# Mutating a minibinder against a Bacillaceae SMI1/KNR4 family protein

The target is an SMI1/KNR4 family protein from Bacillaceae.

Target sequence: MSIFDNLNEIYTLEATDRSATDEEIKQLQEFSPVSLPLDYIGLLQESTDVEITVENGKLIRIWGISGMNGVIELNDAYEVQKNISNSLVIGDDSGDMALMLLNGNEGFGLYITGFGDLDPETAIKIAPTLNDFLIDKVGVENFLW

Starting binder sequence: GSEELVERIQELIEMIDDENAEELIEEIEEVVEEAVEVAGPDDEEVKEEIKKRARSALPKAMGRNKDVGPQIFELIKEILEQ

Here is the predicted structure of the unmutated complex.
């Protein structure tokens, strides 16, 4: 099921870019300490560098896969895995919150945590999957301010 | 004090956009150098706080200028390692 064809009406798709290549996805799988969920892989296969607004105007970004601002490069630059070894940040809220794939205290899923205090104990699980978050708006209340 | 300089670093990063990036990057470099000089080159607590504040501020700056995030953070790390 395509996130882009089934995006919840509470969101507006603002920006997309090219599809990720199979080699780019393979390299991300090799980098990531967590197994990449199939819906995240599916999103990257359709579009990289995704920007979505919530109905209140809050901008959410899902990072692209290559270049200085790609997922691998940003995780390395921000030292994400040095702070939370079993994680992968895949986006942000255009503020100070990271969107993180984490095998955390409530199991594997999508969490939010502060870039200024990357800590698995304070991370908040917002949805079990990216599909739940973007298609079914599970956890969207964390961005409605 | 060094606390004011650390707060200033965060503010400068948060202000970056396409029109001011070159000027603010230069100012950020100067303020980071000053913060380390005031705190002392061995003050690891201040250095870690600078990194935390920068990391927290960079997603906003990246929304307004996509090229700056890793560049600014690497510049800050280089200064802190002097």
């Amino acid at each position: 099921m395509s996130i882009f064809d089934n995006l919840n009406e509470i969101y507006t798709l603002e920006a997309t870019d090219r599809s990720a290549t199979d080699e780019e996805i393979k390299q991300l799988q090799e980098f990531s300490p967590v197994s990449l969920p199939l819906d995240y892989i599916g999103l990257l296969q359709e579009s990289t560098d995704v920007e979505i607004t919530v109905e209140n105007g809050k901008l959410i970004r899902i990072w692209g896969i290559s270049g200085m601002n790609g997922v691998i490069e940003l995780n390395d630059a921000y030292e994400v895995q040095k702070n939370i070894s079993n994680s992968l940040v895949i986006g942000d809220d255009s503020g100070d919150m990271a969107l993180m794939l984490l095998n955390g205290n409530e199991g594997f899923g999508l969490y939010i945590t502060g870039f200024g205090d990357l800590d698995p104990e304070t991370a908040i699980k917002i949805a079990p999957t990216l599909n739940d978050f973007l298609i079914d708006k599970v956890g969207v209340e964390n961005f409605l301010w | 004090g060094s606390e004011e300089l650390v707060e200033r670093i965060q503010e400068l990063i948060e202000m970056i956009d396409d029109e001011n990036a070159e000027e603010l990057i230069e100012e950020i470099e100067e303020v980071v150098e000053e913060a380390v000089e005031v705190a002392g080159p061995d003050d690891e607590e201040v250095k870690e706080e600078i990194k935390k504040r920068a990391r927290s501020a960079l997603p906003k700056a990246m929304g307004r200028n996509k090229d700056v995030g890793p560049q600014i953070f690497e510049l800050i790390k280089e200064i802190l390692e002097q």

All structures and binding outcomes described here are computed predictions, and none is a laboratory measurement.

## 1. What do D18G and P59A do to the starting design?

The binder's Asp18 lies in a loop with no lasting target contact. Its Pro59, in helix 3, rests against target Asp92 and Phe115 and hydrogen-bonds through its backbone to target Arg61. The modelled interface improves greatly, and this variant becomes the current lead.

Gly18 stays out of the interface, while Ala59 meets target Asp96 and Phe115 and makes a backbone hydrogen bond to target Tyr78. Binder Ser56 and Lys60 also engage Asp96, and binder Arg55 reaches target Leu118, although the salt bridge from binder Lys77 to target Glu79 is lost. Alanine may let helix 3 settle better than proline does, but this variant cannot separate the two mutations.

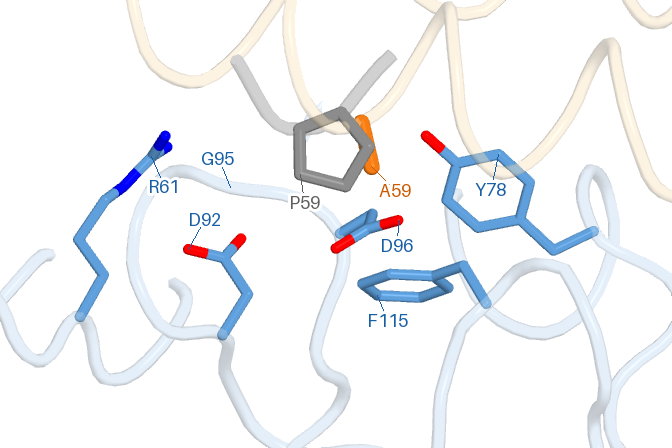
P59A, with the old side chain in gray, the new one in orange, and target residues including Tyr78, Asp96 and Phe115 in blue. The close-ups each come from a single predicted structure, whose polar contacts are dashed; a bond that most other predictions lack is treated as absent in the text.

## 2. How does P70Y affect the complex?

Binder Pro70, in helix 4, lies against target Leu74 and Ala77. The predicted loss is large, and the lead is kept. No reliable pose emerges, so any reason is tentative, but tyrosine may be too bulky for this nonpolar contact.

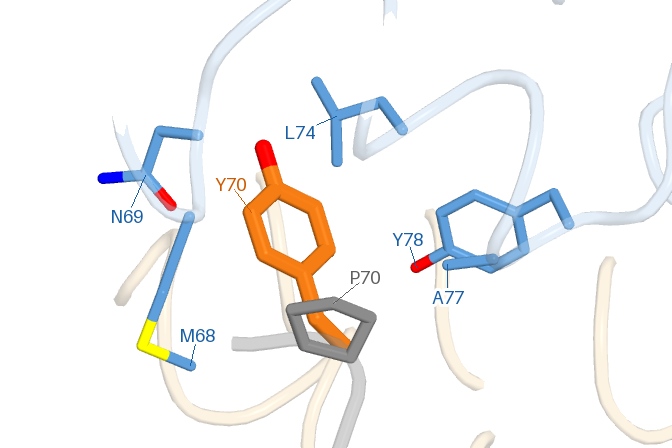
P70Y near target Leu74, Ala77 and Tyr78.

## 3. What follows from S56H and D67L?

In helix 3, binder Ser56 hydrogen-bonds to target Asp96, and in helix 4, binder Asp67 only grazes target Met68. The predicted effect is strongly negative, so both mutations are dropped. The binder can no longer be placed with confidence. Histidine may crowd the space beside Asp96, though either mutation could be responsible.

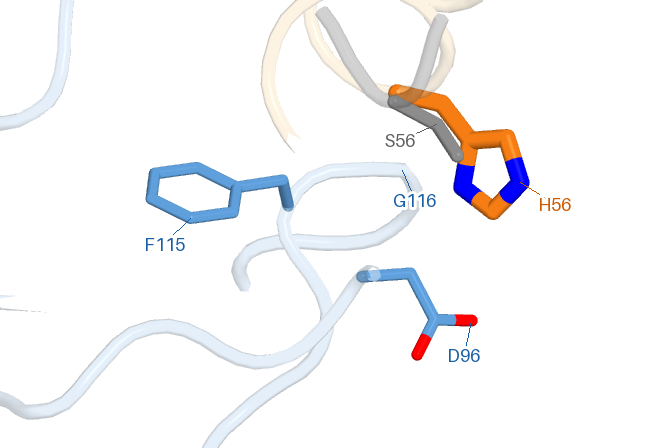
S56H beside target Asp96, Phe115 and Gly116.

## 4. What does K77I change?

Binder Lys77, in helix 4, hydrogen-bonds to the backbone of target Asp76 and Ala77 and leans on target Glu79. The modelled interface deteriorates, and lysine stays. Isoleucine retains just a glancing contact with Glu79. Its side chain has neither a hydrogen-bond donor nor a positive charge, which probably suits this acidic patch poorly.

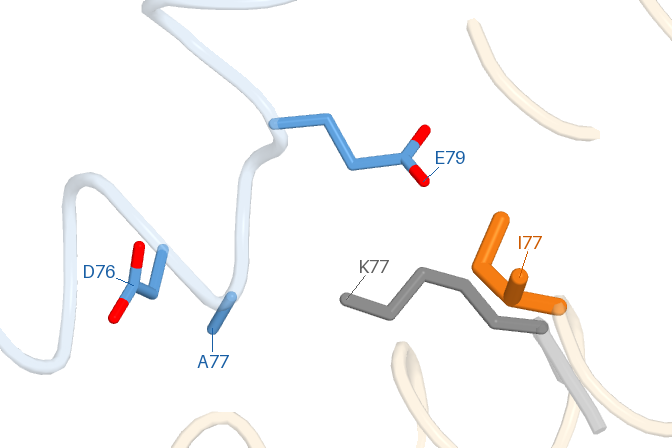
K77I with target Asp76, Ala77 and Glu79.

## 5. How does the binder fare with L58A?

Leu58, in the binder's helix 3, touches target Tyr78. The mutation brings a predicted gain and joins the current lead.

Ala58 still touches Tyr78. Binder Arg55 gains a hydrogen bond to that tyrosine's backbone, and binder Met62 gains contact with target Trp63 and Tyr78. Meanwhile, binder Lys52 parts from target Gly116, and binder Pro70 from target Ala77. The smaller side chain plausibly lets the helix fit more closely around Tyr78.

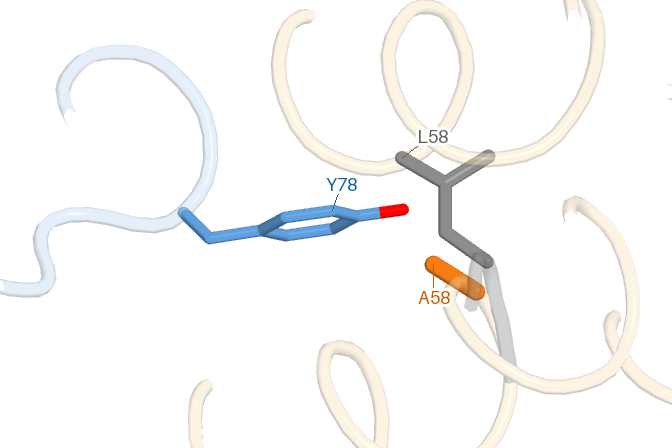
L58A next to target Tyr78.

## 6. What happens when R55Y is paired with K66E?

Binder Arg55, in helix 3, hydrogen-bonds to the backbone of target Tyr78 and Phe115 and lies against both, as well as Leu118. Lys66, in a binder loop, forms a salt bridge with target Glu51. The modelled interface deteriorates sharply, and the lead stands.

The variant has no dependable pose. Tyrosine cannot reproduce arginine's hydrogen bonding, and glutamate would put a negative charge near an acidic partner. Either change, or both, could explain the result.

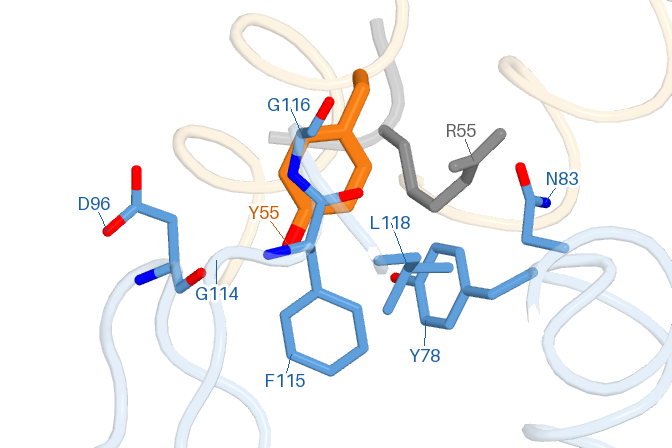
R55Y laid onto the earlier design's pose, near target Tyr78, Phe115 and Leu118.

## 7. What is the effect of R55Q?

Here binder Arg55, which spans target Tyr78, Phe115 and Leu118, changes alone. The result is a predicted loss, so arginine is retained.

Gln55 keeps the hydrogen bond to the Tyr78 backbone but loses Phe115 and Leu118. A backbone hydrogen bond from binder Ala58 to Tyr78 and a salt bridge from binder Lys77 to target Glu79 appear without making up the difference. Glutamine seems too short to bridge the site, and the missing charge may also matter.

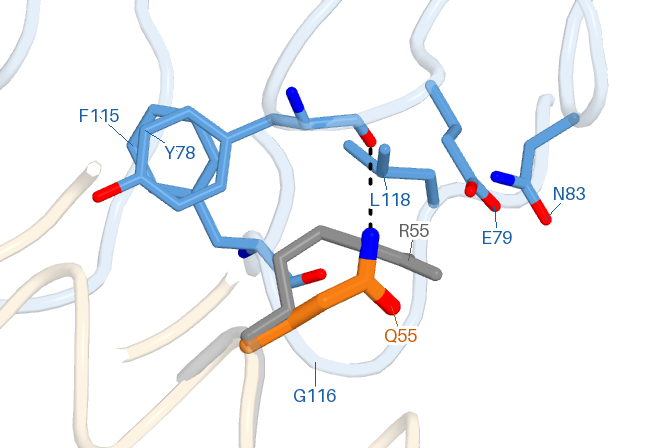
R55Q among target Tyr78, Glu79, Phe115 and Leu118.

## 8. How does S56T compare with the current lead?

Binder Ser56 forms a hydrogen bond with target Asp96. With threonine there, the predicted effect is strongly negative, and serine stays.

Thr56 still touches Asp96 but hydrogen-bonds to the backbone of target Gly116 instead, and binder Ala59 loses its own contact with Asp96. The added methyl group may be enough to upset a closely fitted polar site.

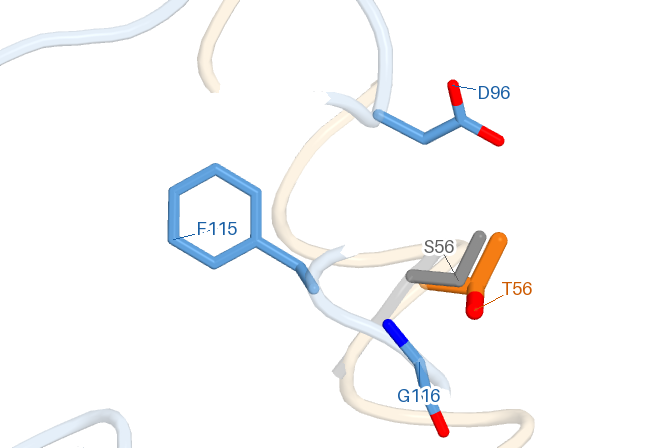
S56T with target Asp96, Phe115 and Gly116.

## 9. What comes of V46K?

Val46 sits in the binder's helix 3 and has no persistent contact with the target. The predicted effect is positive, and this variant becomes the current lead.

Lys46 makes no lasting contact either, but the salt bridge between binder Lys77 and target Glu79 returns. Extra positive charge may complement the acidic target, or lysine may favor the helix more than valine does. The contacts do not establish the cause.

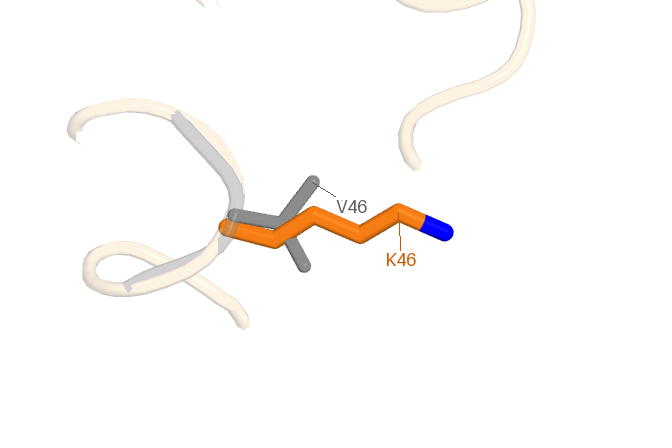
V46K, with no target residue close enough to draw.

## 10. What does L5K do?

Binder Leu5, in helix 1, does not regularly touch the target. The modelled interface is essentially unchanged, and the mutation is not adopted. Lys5 also stays clear of the target, and the result suggests that positive charge does not help at every position.

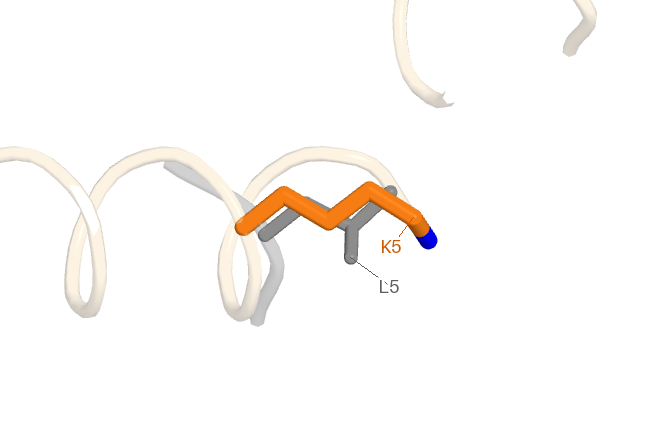
L5K, with no target residue in drawing range.

## 11. How does the design respond to I16L?

Ile16 occupies a binder loop and has no stable partner on the target. The predicted effect is about neutral, so the lead remains. Leu16 finds no partner either, as might be expected of a conservative swap outside the interface.

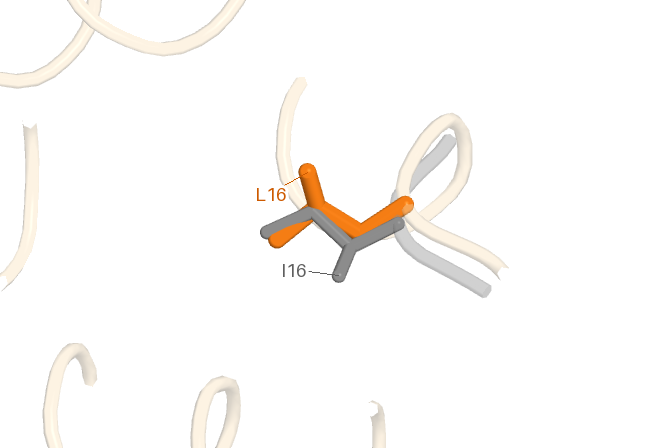
I16L, with no target residue near enough to show.

## 12. What happens with A59R?

Binder Ala59 nestles against target Asp96 and Phe115. A large predicted loss follows, and alanine is kept. The variant cannot be positioned reliably on the target. Arginine could in principle pair with Asp96, but there is probably too little room for it.

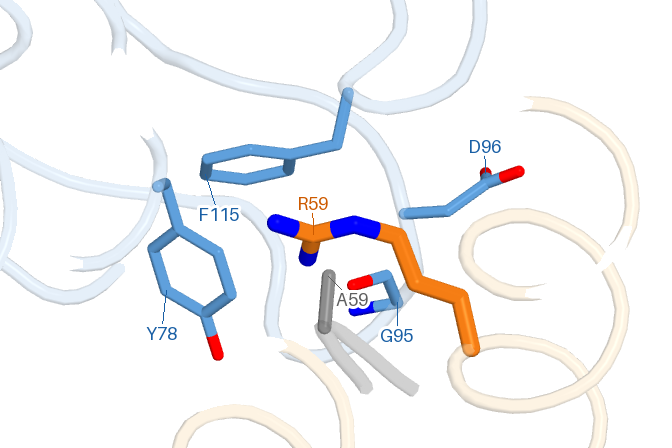
A59R laid onto the earlier design's pose, near target Tyr78, Asp96 and Phe115.

## 13. What does A58K mean for the interface?

Binder Ala58 rests on target Tyr78. The modelled interface deteriorates severely, and the mutation is discarded. No trustworthy pose is found. Since both leucine and lysine fare worse here than alanine, size is a likely factor, and burying a charge may add to the cost.

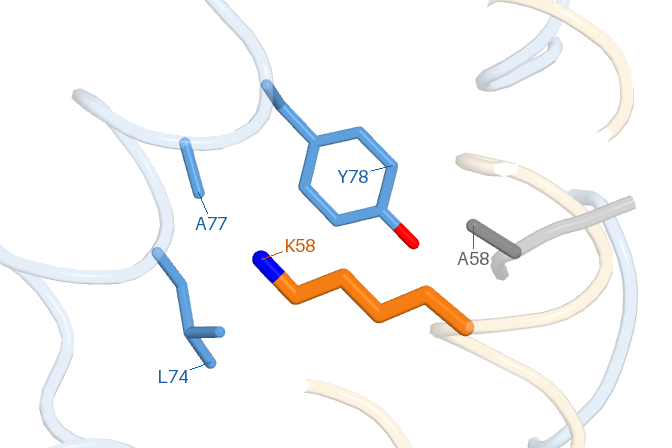
A58K near target Leu74, Ala77 and Tyr78.

## 14. How do Q10E and M15Q act together?

Binder Gln10 and Met15 belong to helix 1, and neither keeps contact with the target. The pair gives a predicted loss and is not carried forward.

The new residues also lie outside the interface, while binder Lys60 gains contact with target Gly95. These contacts do not explain the loss, and neither mutation can be singled out.

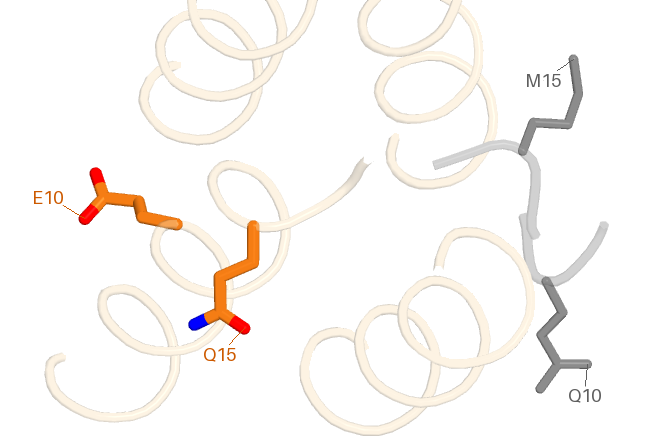
Q10E and M15Q, with the old binder laid onto the new pose and no target residue close enough to draw.

## 15. What does A59P do in the current lead?

This mutation restores the starting proline in place of binder Ala59, which touches target Asp96 and Phe115. The predicted effect is strongly negative, so alanine remains.

Pro59 meets target Tyr78 and Phe115, and binder Lys60 picks up target Gly95. However, binder Arg55 loses its hydrogen bond to the Tyr78 backbone, binder Ser56 loses its bond to Asp96, and binder Ala58 leaves Tyr78. Proline's ring and missing amide hydrogen probably disturb how the helix sits. This isolates the value of Ala59 and suggests that it contributes to the first variant's gain.

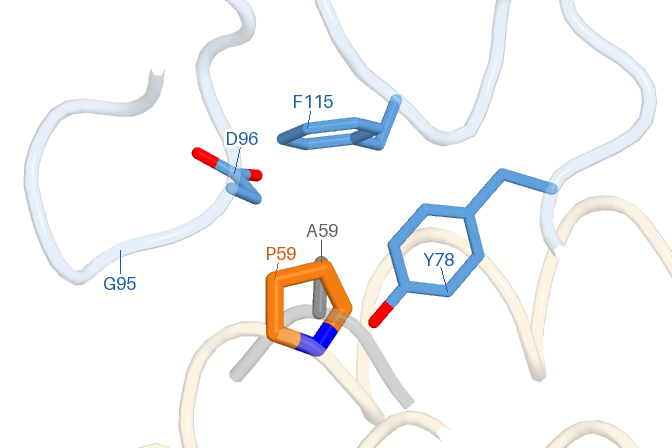
A59P with target Tyr78, Gly95, Asp96 and Phe115.

## 16. What results from G1S and A21V?

Gly1 begins the binder chain and Ala21 lies in helix 2, both without sustained target contact. There is no appreciable predicted gain or loss, and the lead is unchanged. Ser1 and Val21 likewise remain off the interface, which probably explains the tolerance.

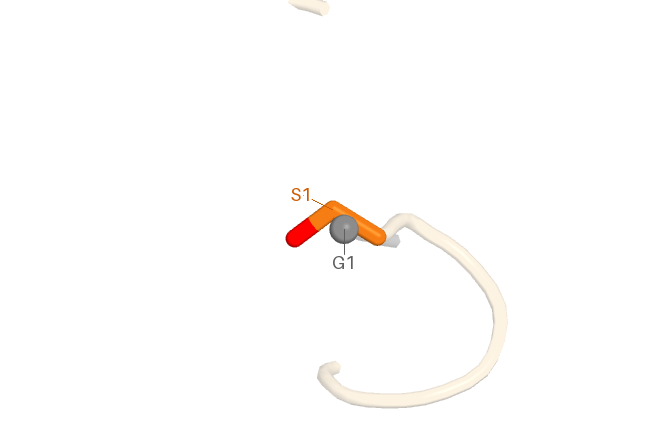
G1S, with no target residue near enough to appear.

## 17. How does R55E play out?

Binder Arg55 donates hydrogen bonds to the backbone of target Tyr78 and Phe115 and also reaches target Leu118. The predicted loss is large, and arginine stays.

Glu55 still touches Tyr78 and Phe115, and binder Met62 gains contact with Phe115, but the hydrogen bonds and the Leu118 contact disappear. Unlike glutamine, charged glutamate cannot donate to a backbone carbonyl, and the acidic target may repel it. This could explain why it costs more than glutamine.

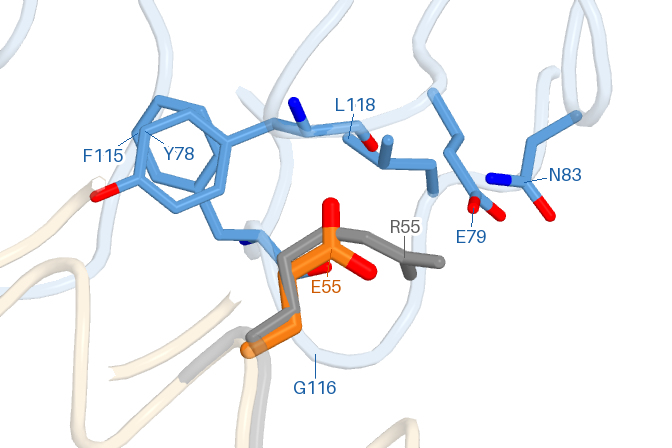
R55E among target Tyr78, Glu79, Phe115 and Leu118.

## 18. What is predicted for A59I?

Binder Ala59 contacts target Asp96 and Phe115. With isoleucine in its place, the modelled interface deteriorates greatly, and the lead is kept.

Ile59 retains those partners and adds target Tyr78, while binder Lys52 reaches target Gly116, so the contacts alone do not account for the loss. Taken with proline and arginine, the result suggests that larger side chains keep the helix from seating well.

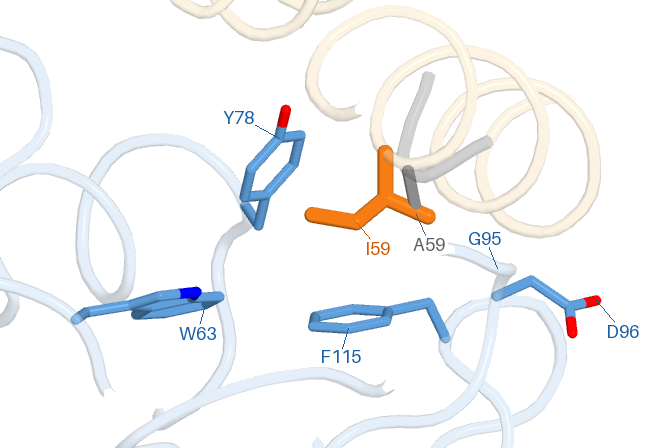
A59I near target Trp63, Tyr78, Asp96 and Phe115.

## Which design comes out best overall?

The best design is variant 9, which carries D18G, V46K, L58A and P59A. It shows a large predicted gain over the start, and its interface is modelled with confidence.

Final binder sequence: GSEELVERIQELIEMIDGENAEELIEEIEEVVEEAVEVAGPDDEEKKEEIKKRARSAAAKAMGRNKDVGPQIFELIKEILEQ

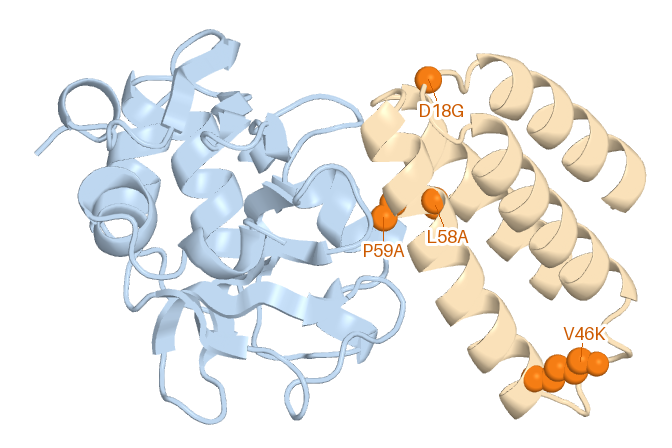
The whole final complex, with the target in pale blue, the binder in pale orange and the side chains that differ from the start as orange spheres.

## What does this target want from a binder?

The predictions favor a binder whose helix 3 fits closely against target Tyr78, Asp96 and Phe115. Position 55 does best with arginine, a long, positive hydrogen-bond donor that reaches the backbone of both aromatic residues. Position 56 favors serine, which bonds to Asp96, and positions 58 and 59 favor the small side chain of alanine.

Beside this core, binder Met62, Pro70 and Phe73 cover the nonpolar patch of target Leu74, Ala77 and Tyr78. In the final model, binder Lys51 and Lys77 pair with target Glu79, binder Lys66 pairs with target Asp49, and binder Asp67 hydrogen-bonds to target Asn69. Of these supporting residues, only Pro70 and Lys77 are tested individually. Away from the interface, lysine is favored over valine at binder position 46, for uncertain reasons.

The predictions argue against shortening Arg55 or reversing its charge, and against threonine at 56, longer side chains at 58, proline or bulk at 59, tyrosine at 70 and nonpolar isoleucine at 77. Overall, they favor small residues at the center of the binder's contact face, flanked by long, positive ones that reach the target's backbone and acidic side chains.